A phenylalanine on a surface loop marks this site on a probable chorismate pyruvate-lyase from Burkholderiaceae. It lies between two gripping points in the starting nanobody, a tryptophan and an arginine, and touches both.

Target: MSRALHSPWQWHVPRIDLSHTHWLTDSGSLTQKLKNHCQHFSVQRINQLSSPLSLSETIPMQLPRGRSVLQRQVLLICNGVPAVFAHTVTPIERVGRDWPFFNQLGNRALGVALFSNPLIRRDSFEYTRLCSQDDLYQMAQRALNGHGFDIALPSHLWARRCVFTHTRHANSRMMVTEVMLPSVYALQPTP

Starting nanobody: QVQLVESGGGLVQPGGSLRLSCAASRSIASINAMGWYRQAPGKERESVASHYLGGGPIYADSVKGRFTISRDNAKNTVYLQMNSLKPEDTAVYYCTTWNGSTRRSSWGQGTQVTVSS

Modelled complex:
Amino acid sequence: MSRALHSPWQWHVPRIDLSHTHWLTDSGSLTQKLKNHCQHFSVQRINQLSSPLSLSETIPMQLPRGRSVLQRQVLLICNGVPAVFAHTVTPIERVGRDWPFFNQLGNRALGVALFSNPLIRRDSFEYTRLCSQDDLYQMAQRALNGHGFDIALPSHLWARRCVFTHTRHANSRMMVTEVMLPSVYALQPTP
Amino acid sequence: QVQLVESGGGLVQPGGSLRLSCAASRSIASINAMGWYRQAPGKERESVASHYLGGGPIYADSVKGRFTISRDNAKNTVYLQMNSLKPEDTAVYYCTTWNGSTRRSSWGQGTQVTVSS
Repeated sequence: MSRALHSPWQWHVPRIDLSHTHWLTDSGSLTQKLKNHCQHFSVQRINQLSSPLSLSETIPMQLPRGRSVLQRQVLLICNGVPAVFAHTVTPIERVGRDWPFFNQLGNRALGVALFSNPLIRRDSFEYTRLCSQDDLYQMAQRALNGHGFDIALPSHLWARRCVFTHTRHANSRMMVTEVMLPSVYALQPTP
Repeated sequence: QVQLVESGGGLVQPGGSLRLSCAASRSIASINAMGWYRQAPGKERESVASHYLGGGPIYADSVKGRFTISRDNAKNTVYLQMNSLKPEDTAVYYCTTWNGSTRRSSWGQGTQVTVSS
């Protein structure tokens, strides 16, 4: 007997160490924050491919389960250590018109492009505490393993997600999910 | 690629202290992450303390305030100072490093720490 496991998404951040909470709750660009907290920042693209929309993504995306989406997964790397696993979905037919930078990103982070566009509105964050049985946790582990990052993950990981909506194109949504890896909490502002 | 040799384990009474050392066969000055893991019998291996290049240390909640990780680049050595030891700290402790340029990890063979009265 096998079924998809998922931890519930919630609007309220559960109580965690206050020195770590700002990584989950900061409303600005996570990419820019990471760049401000490390000497060397890079992005490792894991994949960009067509995938069916998962059950947990249907309500925030306002789309039926199994809808074909373009899925992009990257690792955001600080000082040589992966700090964030990012998982992005958007309806595949909308990419060229609504999100023109998507196919040109290569190994670049999506978040800076999103925050620089005044036609894009961002919704509030939802949060979850992933366990090792969650699909998103397993995706993060596979991304690390598949690119040679021999890093043991803790039993639980915090993740956040939000939906970006293009104000000029009806029903055009992109959801960005960010899984915080252990090293992110060790980062300190660069001088 | 980097060889790691742990030392400093042993038998100690509750409330006691031990200092673990991890000697590296090559320079650790540019190593991106290094740390200590432990594995008790019948348990999964868990992170105890980590030191990241350009960042501060991270500790497991169960050892925070009692354990301190440090490194001496000149001696190519990583240390774990363990104070106020409890029976629950009994485990094999492994030193590990992770090199971001090669994306490879190295592990020592482990050193036993036993906390018992």

Numbering runs sequentially along each chain, without an antibody scheme. That phenylalanine is the target's Phe149. The binder's CDR3 covers its loop, while CDR2 rests against a helix carrying the target's Tyr185 and Ala186. All structures and outcomes here are computed predictions, untested by experiment.

## Asp52 and Tyr103

The first design puts aspartate in place of the binder's Tyr52 and tyrosine in place of Arg103. Tyr52 packs against the target's Val81, Ser183 and Ala186. Arg103 hydrogen-bonds to the target's Gln44 and His147 backbone and lies along Gly148 and Phe149.

Predicted affinity falls, and no reliable pose emerges. Either swap could be responsible: one brings charge to a largely nonpolar patch, and the other removes a flexible hydrogen-bond donor.

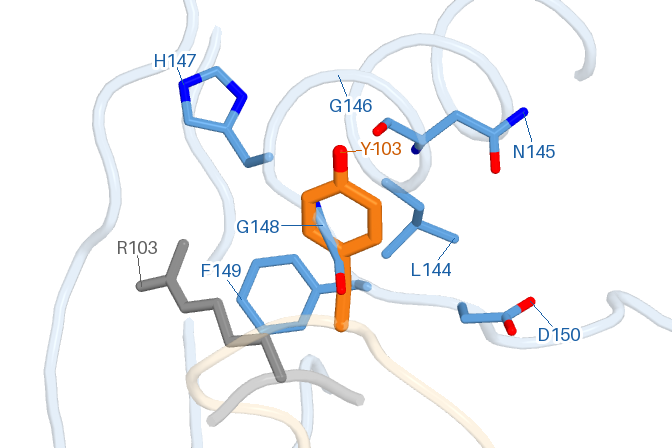
Tyrosine (orange) in place of Arg103 (gray), overlaid on the earlier pose, near target residues His147 to Asp150 (blue). Dashes in these pictures mark polar contacts in a single prediction; the discussion ignores those that don't recur across predictions.

## Leu52 and His98

Next come leucine in place of Tyr52 and histidine in place of CDR3's Trp98, which covers the target's Gly80, Val81, Pro82, Phe149 and Ile151.

This is a predicted loss, with uncertain placement. Both replacements are smaller and may leave hydrophobic surface uncovered.

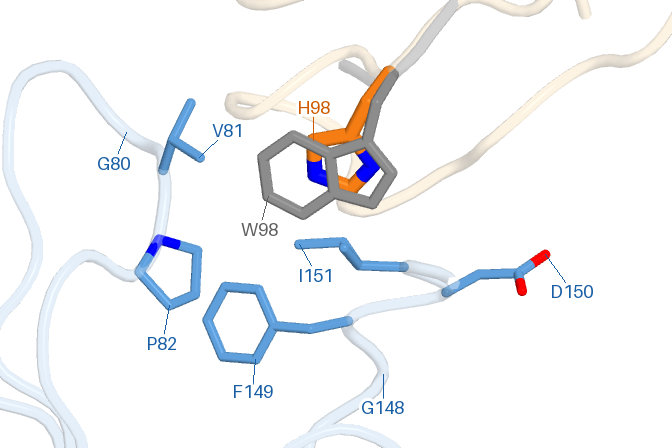
Histidine in place of Trp98, overlaid on the earlier pose, near the target's Val81, Phe149 and Ile151.

## Leu58

This design has leucine in place of Ile58, a CDR2 residue resting on the target's Tyr185 and Ala186.

Predicted affinity rises, making it the current lead. Leucine touches the same residues, so the contacts alone don't explain the gain. Its branch, farther from the backbone, may fit the helix better.

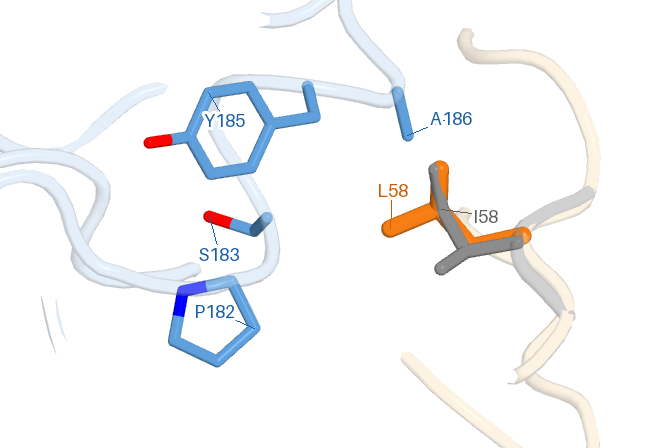
Leucine in place of Ile58 beside the target's Tyr185 and Ala186.

## Ala55

Alanine goes in place of CDR2's Gly55, which only grazes the target's Ala186 and Gln188.

Predicted affinity is essentially unchanged, and the lead stays. Alanine packs against the target's Ala186 and Leu187, and CDR3 gains hydrogen bonds to the target's Asp150 backbone. However, the binder's Tyr37 and Leu58 lose contact with the target's Ala152 and Ala186, respectively, perhaps cancelling the benefit.

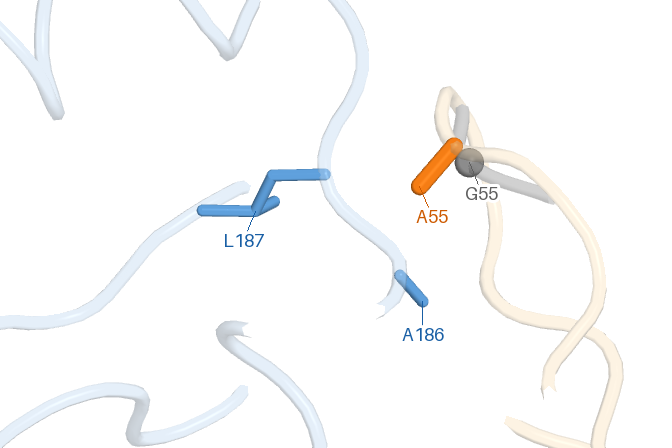
Alanine in place of Gly55 beside the target's Ala186 and Leu187.

## Leu52 and Pro58

Leucine in place of Tyr52 now accompanies proline in place of Leu58. Both original side chains lean on the target's Ala186.

The predicted loss is large, and the pose is unresolved. Proline may distort the binder's backbone just as the neighboring aromatic contact disappears.

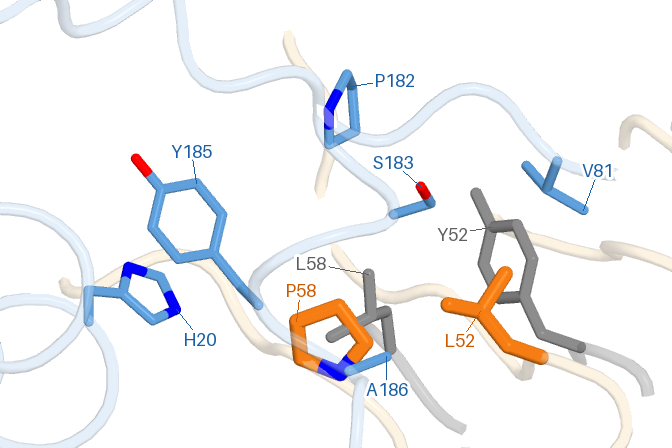
Leucine in place of Tyr52 and proline in place of Leu58, near the target's Val81, Tyr185 and Ala186.

## Ile58 and Thr105

Isoleucine returns in place of Leu58, against the target helix, with threonine in place of Ser105, which touches and hydrogen-bonds to the target's Asp150.

Predicted affinity falls, without a dependable pose. The reversal undoes an earlier gain. Since the starting design docked with Ile58, threonine's extra methyl may also be awkward beside the aspartate.

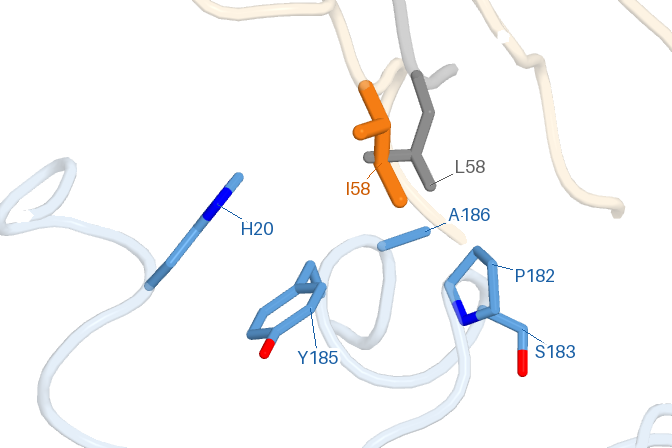
Isoleucine in place of Leu58 near the target's Tyr185 and Ala186.

## Tyr53 and Ser54

Here tyrosine goes in place of Leu53 and serine in place of Gly54. These CDR2 residues merely brush the target's Asn79.

A large predicted loss follows, with placement in doubt. The sparse original contacts don't explain it, though added bulk could reshape the loop.

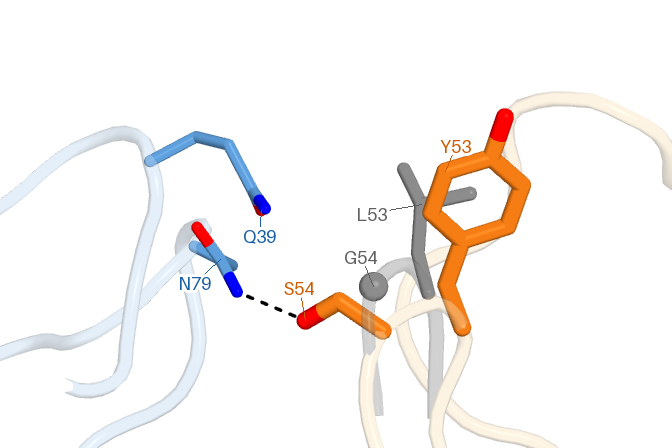
Tyrosine in place of Leu53 and serine in place of Gly54, near the target's Gln39 and Asn79.

## Val54 and Ser55

This design tries valine in place of Gly54 and serine in place of Gly55, which lightly touch the target's Asn79 and Ala186, respectively.

Predicted affinity drops sharply, and no convincing complex forms. Position 55 tolerated alanine, and both designs altering Gly54 fare badly, so the turn may need glycine at 54. No swap tests that alone.

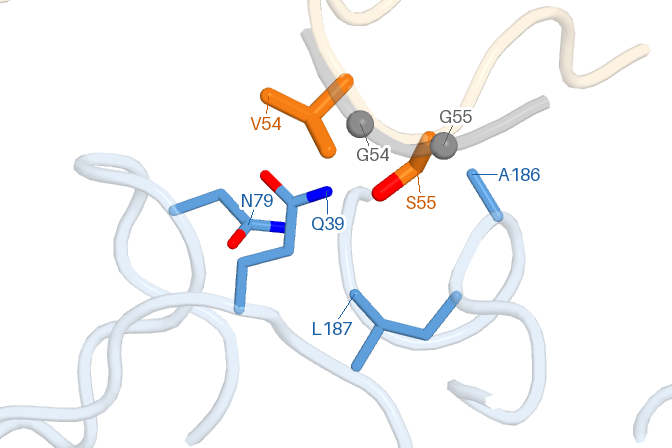
Valine in place of Gly54 and serine in place of Gly55, near the target's Asn79, Ala186 and Leu187.

## Leu32 and Ser98

Leucine in place of CDR1's Asn32 comes with serine in place of Trp98. Asn32 hydrogen-bonds to the target's Asn79 backbone, while Trp98 covers the hydrophobic patch around the target's Phe149.

The result is a large predicted loss and an unreliable pose. Leucine's side chain cannot hydrogen-bond, and serine is probably too small to cover the patch.

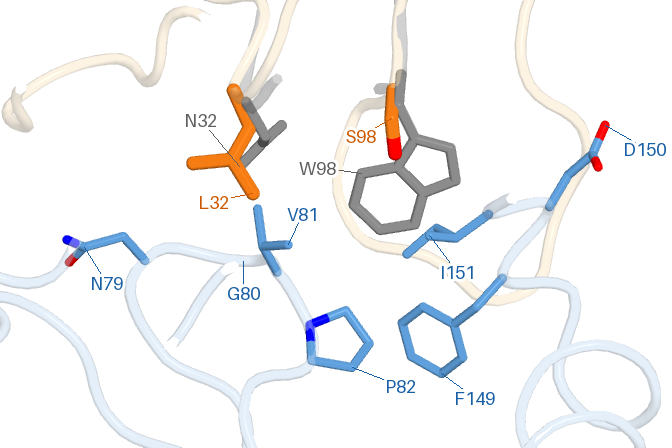
Leucine in place of Asn32 and serine in place of Trp98, overlaid on the earlier pose, near the target's Asn79, Val81 and Phe149.

## Leu32

Leucine in place of Asn32, the partner of the target's Asn79 backbone, now appears alone.

Predicted affinity falls, though less steeply, and placement remains uncertain. This suggests that the hydrogen bond matters and that Ser98 added its own cost in the previous design.

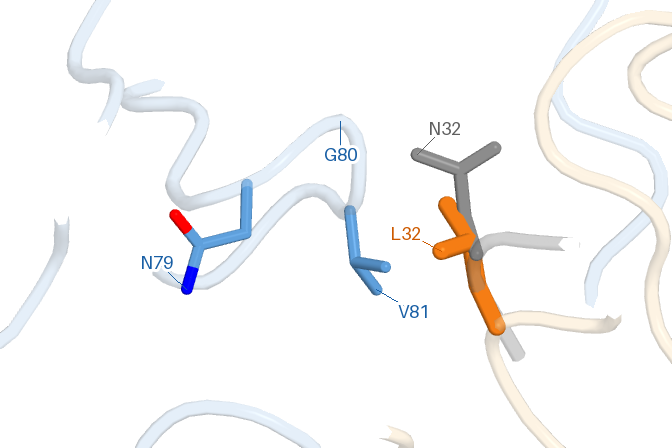
Leucine in place of Asn32 beside the target's Asn79, Gly80 and Val81.

## Arg58 and Asp100

Arginine goes in place of Leu58, on the target helix, and aspartate in place of CDR3's Gly100, which skims the target's Gly80.

The pair brings a large predicted loss, with no settled pose. Either new charge might be costly to shield from water here.

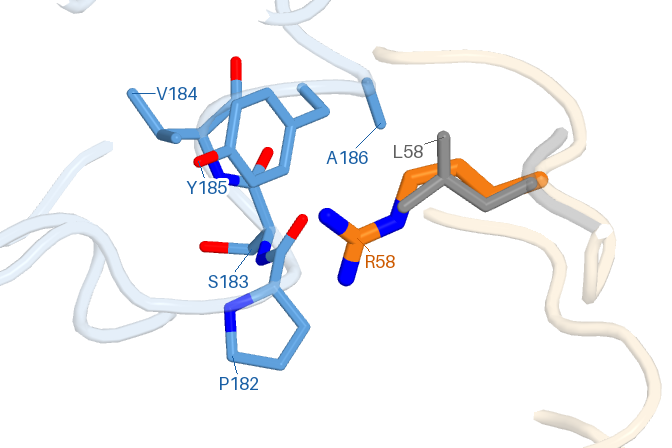
Arginine in place of Leu58, overlaid on the earlier pose, near the target's Tyr185 and Ala186.

## Arg98

The only swap is arginine in place of Trp98, which contacts the target's Gly80, Val81, Phe149 and Ile151.

Predicted affinity falls steeply, and docking is uncertain. These nonpolar neighbors likely offer little to compensate for burying a charge.

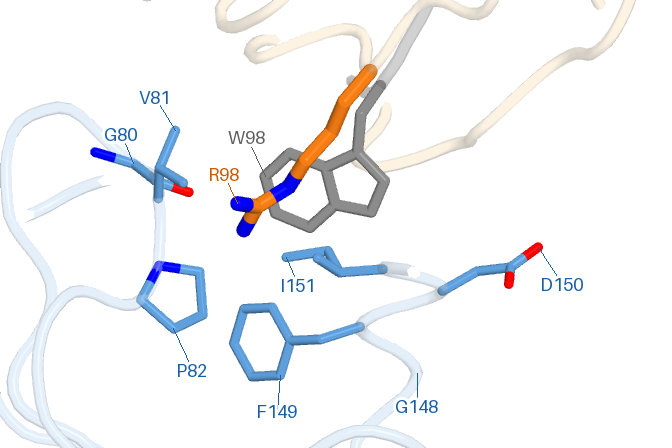
Arginine in place of Trp98, overlaid on the earlier pose, near the target's Val81, Phe149 and Ile151.

## Gln98

Glutamine in place of Trp98 puts a neutral amide over the same patch.

Again the predicted loss is large and the pose doubtful. Charge therefore seems not to be the whole problem: the patch appears to favor a broad, nonpolar side chain.

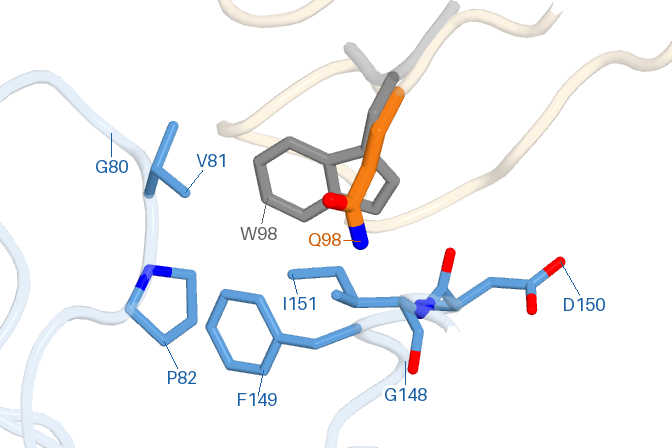
Glutamine in place of Trp98, overlaid on the earlier pose, near the target's Val81, Phe149 and Ile151.

## Met56 and Ser99

This design has methionine in place of Gly56 and serine in place of Asn99. Gly56 shares a backbone hydrogen bond with the target's Ala186, whereas Asn99 has no persistent target contact.

A predicted gain makes this the current lead. Methionine keeps the bond and reaches the target's Gln188, while Ser99 makes no lasting contact. The binder's Trp98, Arg103 and Ser105 gain backbone-involving hydrogen bonds with the target's Asp150, although Ser105 packs less against it. Arg103's bond to the target's Gln44 and Tyr37's contact with the target's Ala152 disappear. The new packing or a shifted CDR3 could explain the gain.

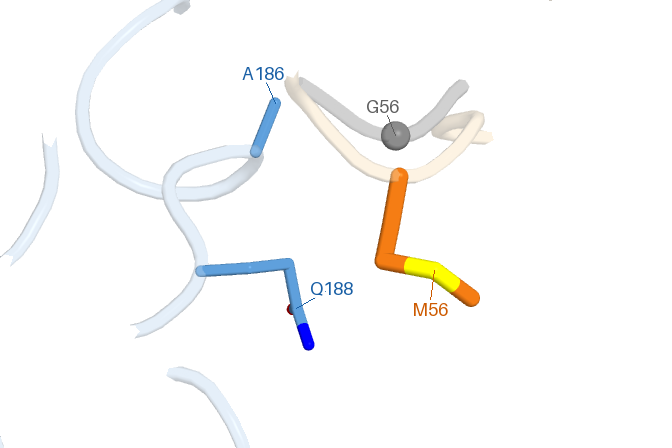
Methionine in place of Gly56 beside the target's Ala186 and Gln188.

## Ala55 and Gly103

Alanine in place of Gly55, at the fringe of the target's Ala186, joins glycine in place of Arg103, which runs along the target loop from His147 to Asp150.

Predicted affinity plunges, leaving no trustworthy pose. Ala55 was neutral in an earlier lead, so losing arginine's packing and side-chain hydrogen bonding is the likelier cause.

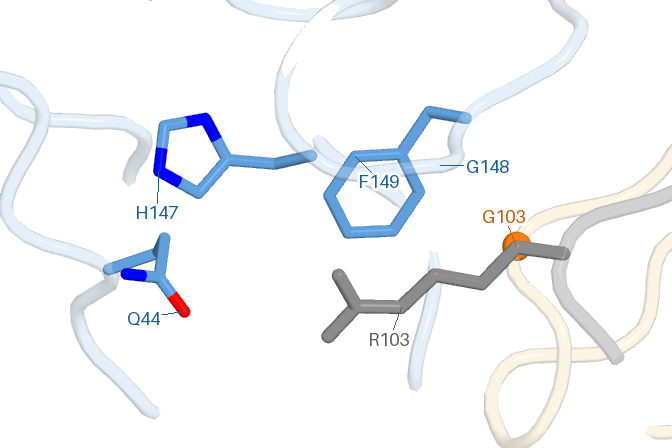
Glycine in place of Arg103 near the target's Gln44, His147, Gly148 and Phe149.

## Gly56 and Phe98

Glycine returns in place of Met56, which touches the target's Gln188, alongside phenylalanine in place of Trp98. In this lead, Trp98 covers the hydrophobic patch and hydrogen-bonds to the target's Asp150 backbone.

The predicted gain is large, and this becomes the current lead. Phe98 packs against the target's Val81, Phe149 and Ile151, giving up the hydrogen bond and the Gly80 contact. Gly56 keeps its backbone bond. Arg103 regains the target's Gln44, and Ser105 packs against the target's Asp150, bonding to its backbone instead of its side chain. A compact, nonpolar ring may let CDR3 settle better, though neither swap is isolated.

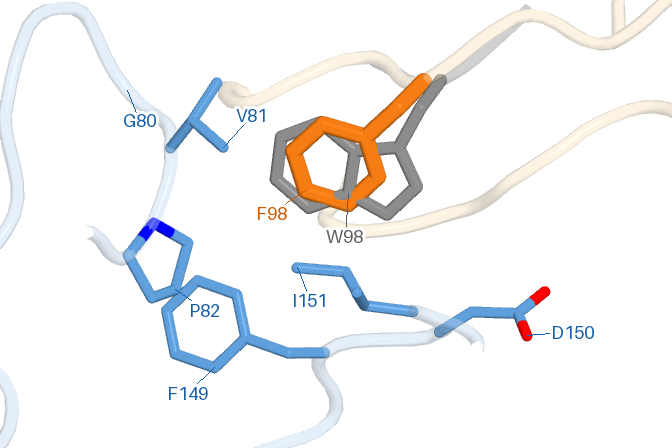
Phenylalanine in place of Trp98 beside the target's Val81, Phe149 and Ile151.

## Pro53 and Phe58

Proline goes in place of Leu53, whose backbone now hydrogen-bonds to the target's Asn79, and phenylalanine in place of Leu58, against the target's Tyr185 and Ala186.

Predicted affinity falls sharply, with no clear pose. Proline restricts the backbone and lacks an amide hydrogen, while phenylalanine may crowd the helix.

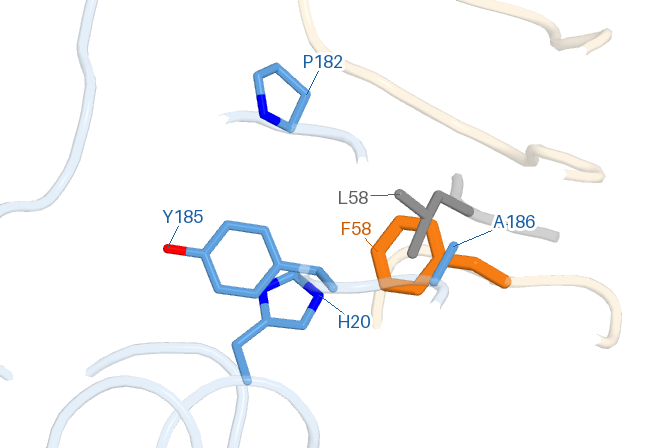
Phenylalanine in place of Leu58 near the target's His20, Tyr185 and Ala186.

## What the target favors

The best design overall carries Leu58, Phe98 and Ser99. It has a confidently modelled interface and a large predicted gain over the start.

Final nanobody: QVQLVESGGGLVQPGGSLRLSCAASRSIASINAMGWYRQAPGKERESVASHYLGGGPLYADSVKGRFTISRDNAKNTVYLQMNSLKPEDTAVYYCTTFSGSTRRSSWGQGTQVTVSS

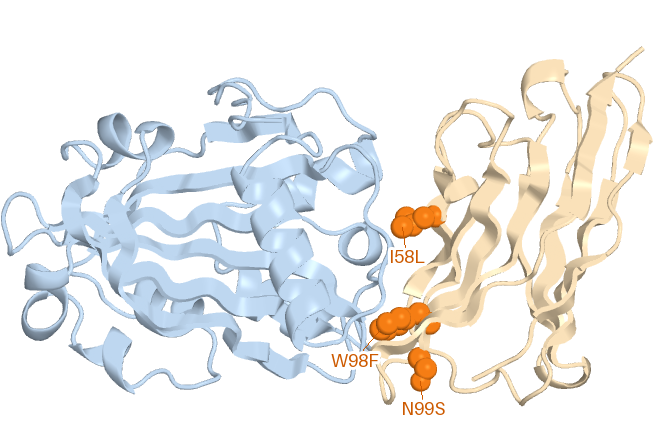
The final complex, with the target pale blue, the binder pale orange and side chains that differ from the start as orange spheres.

The predictions favor a hydrophobic aromatic at binder position 98, against the target's Val81, Phe149 and Ile151, with phenylalanine in the best design. On the target helix, they favor leucine at 58 and keeping Tyr52, although Tyr52 was never changed alone.

Polar contacts surround this core. The binder's Asn32 and Leu53 backbone engage the target's Asn79, and Gly56 pairs with the target's Ala186 backbone. The long Arg103 reaches the target's Gln44 and His147, and the small Ser105 fits against the target's Asp150. The binder's Lys64 forms a salt bridge with the target's Asp17, which also lies near the binder's like-charged Asp61. Neither binder residue was varied.

The predictions argue against polar or charged side chains at 98, leucine at 32 and stripping away Arg103. With less certainty, since these swaps came in pairs, they also discourage replacing Gly54, adding proline to CDR2, or putting charge or a bulky ring at 58.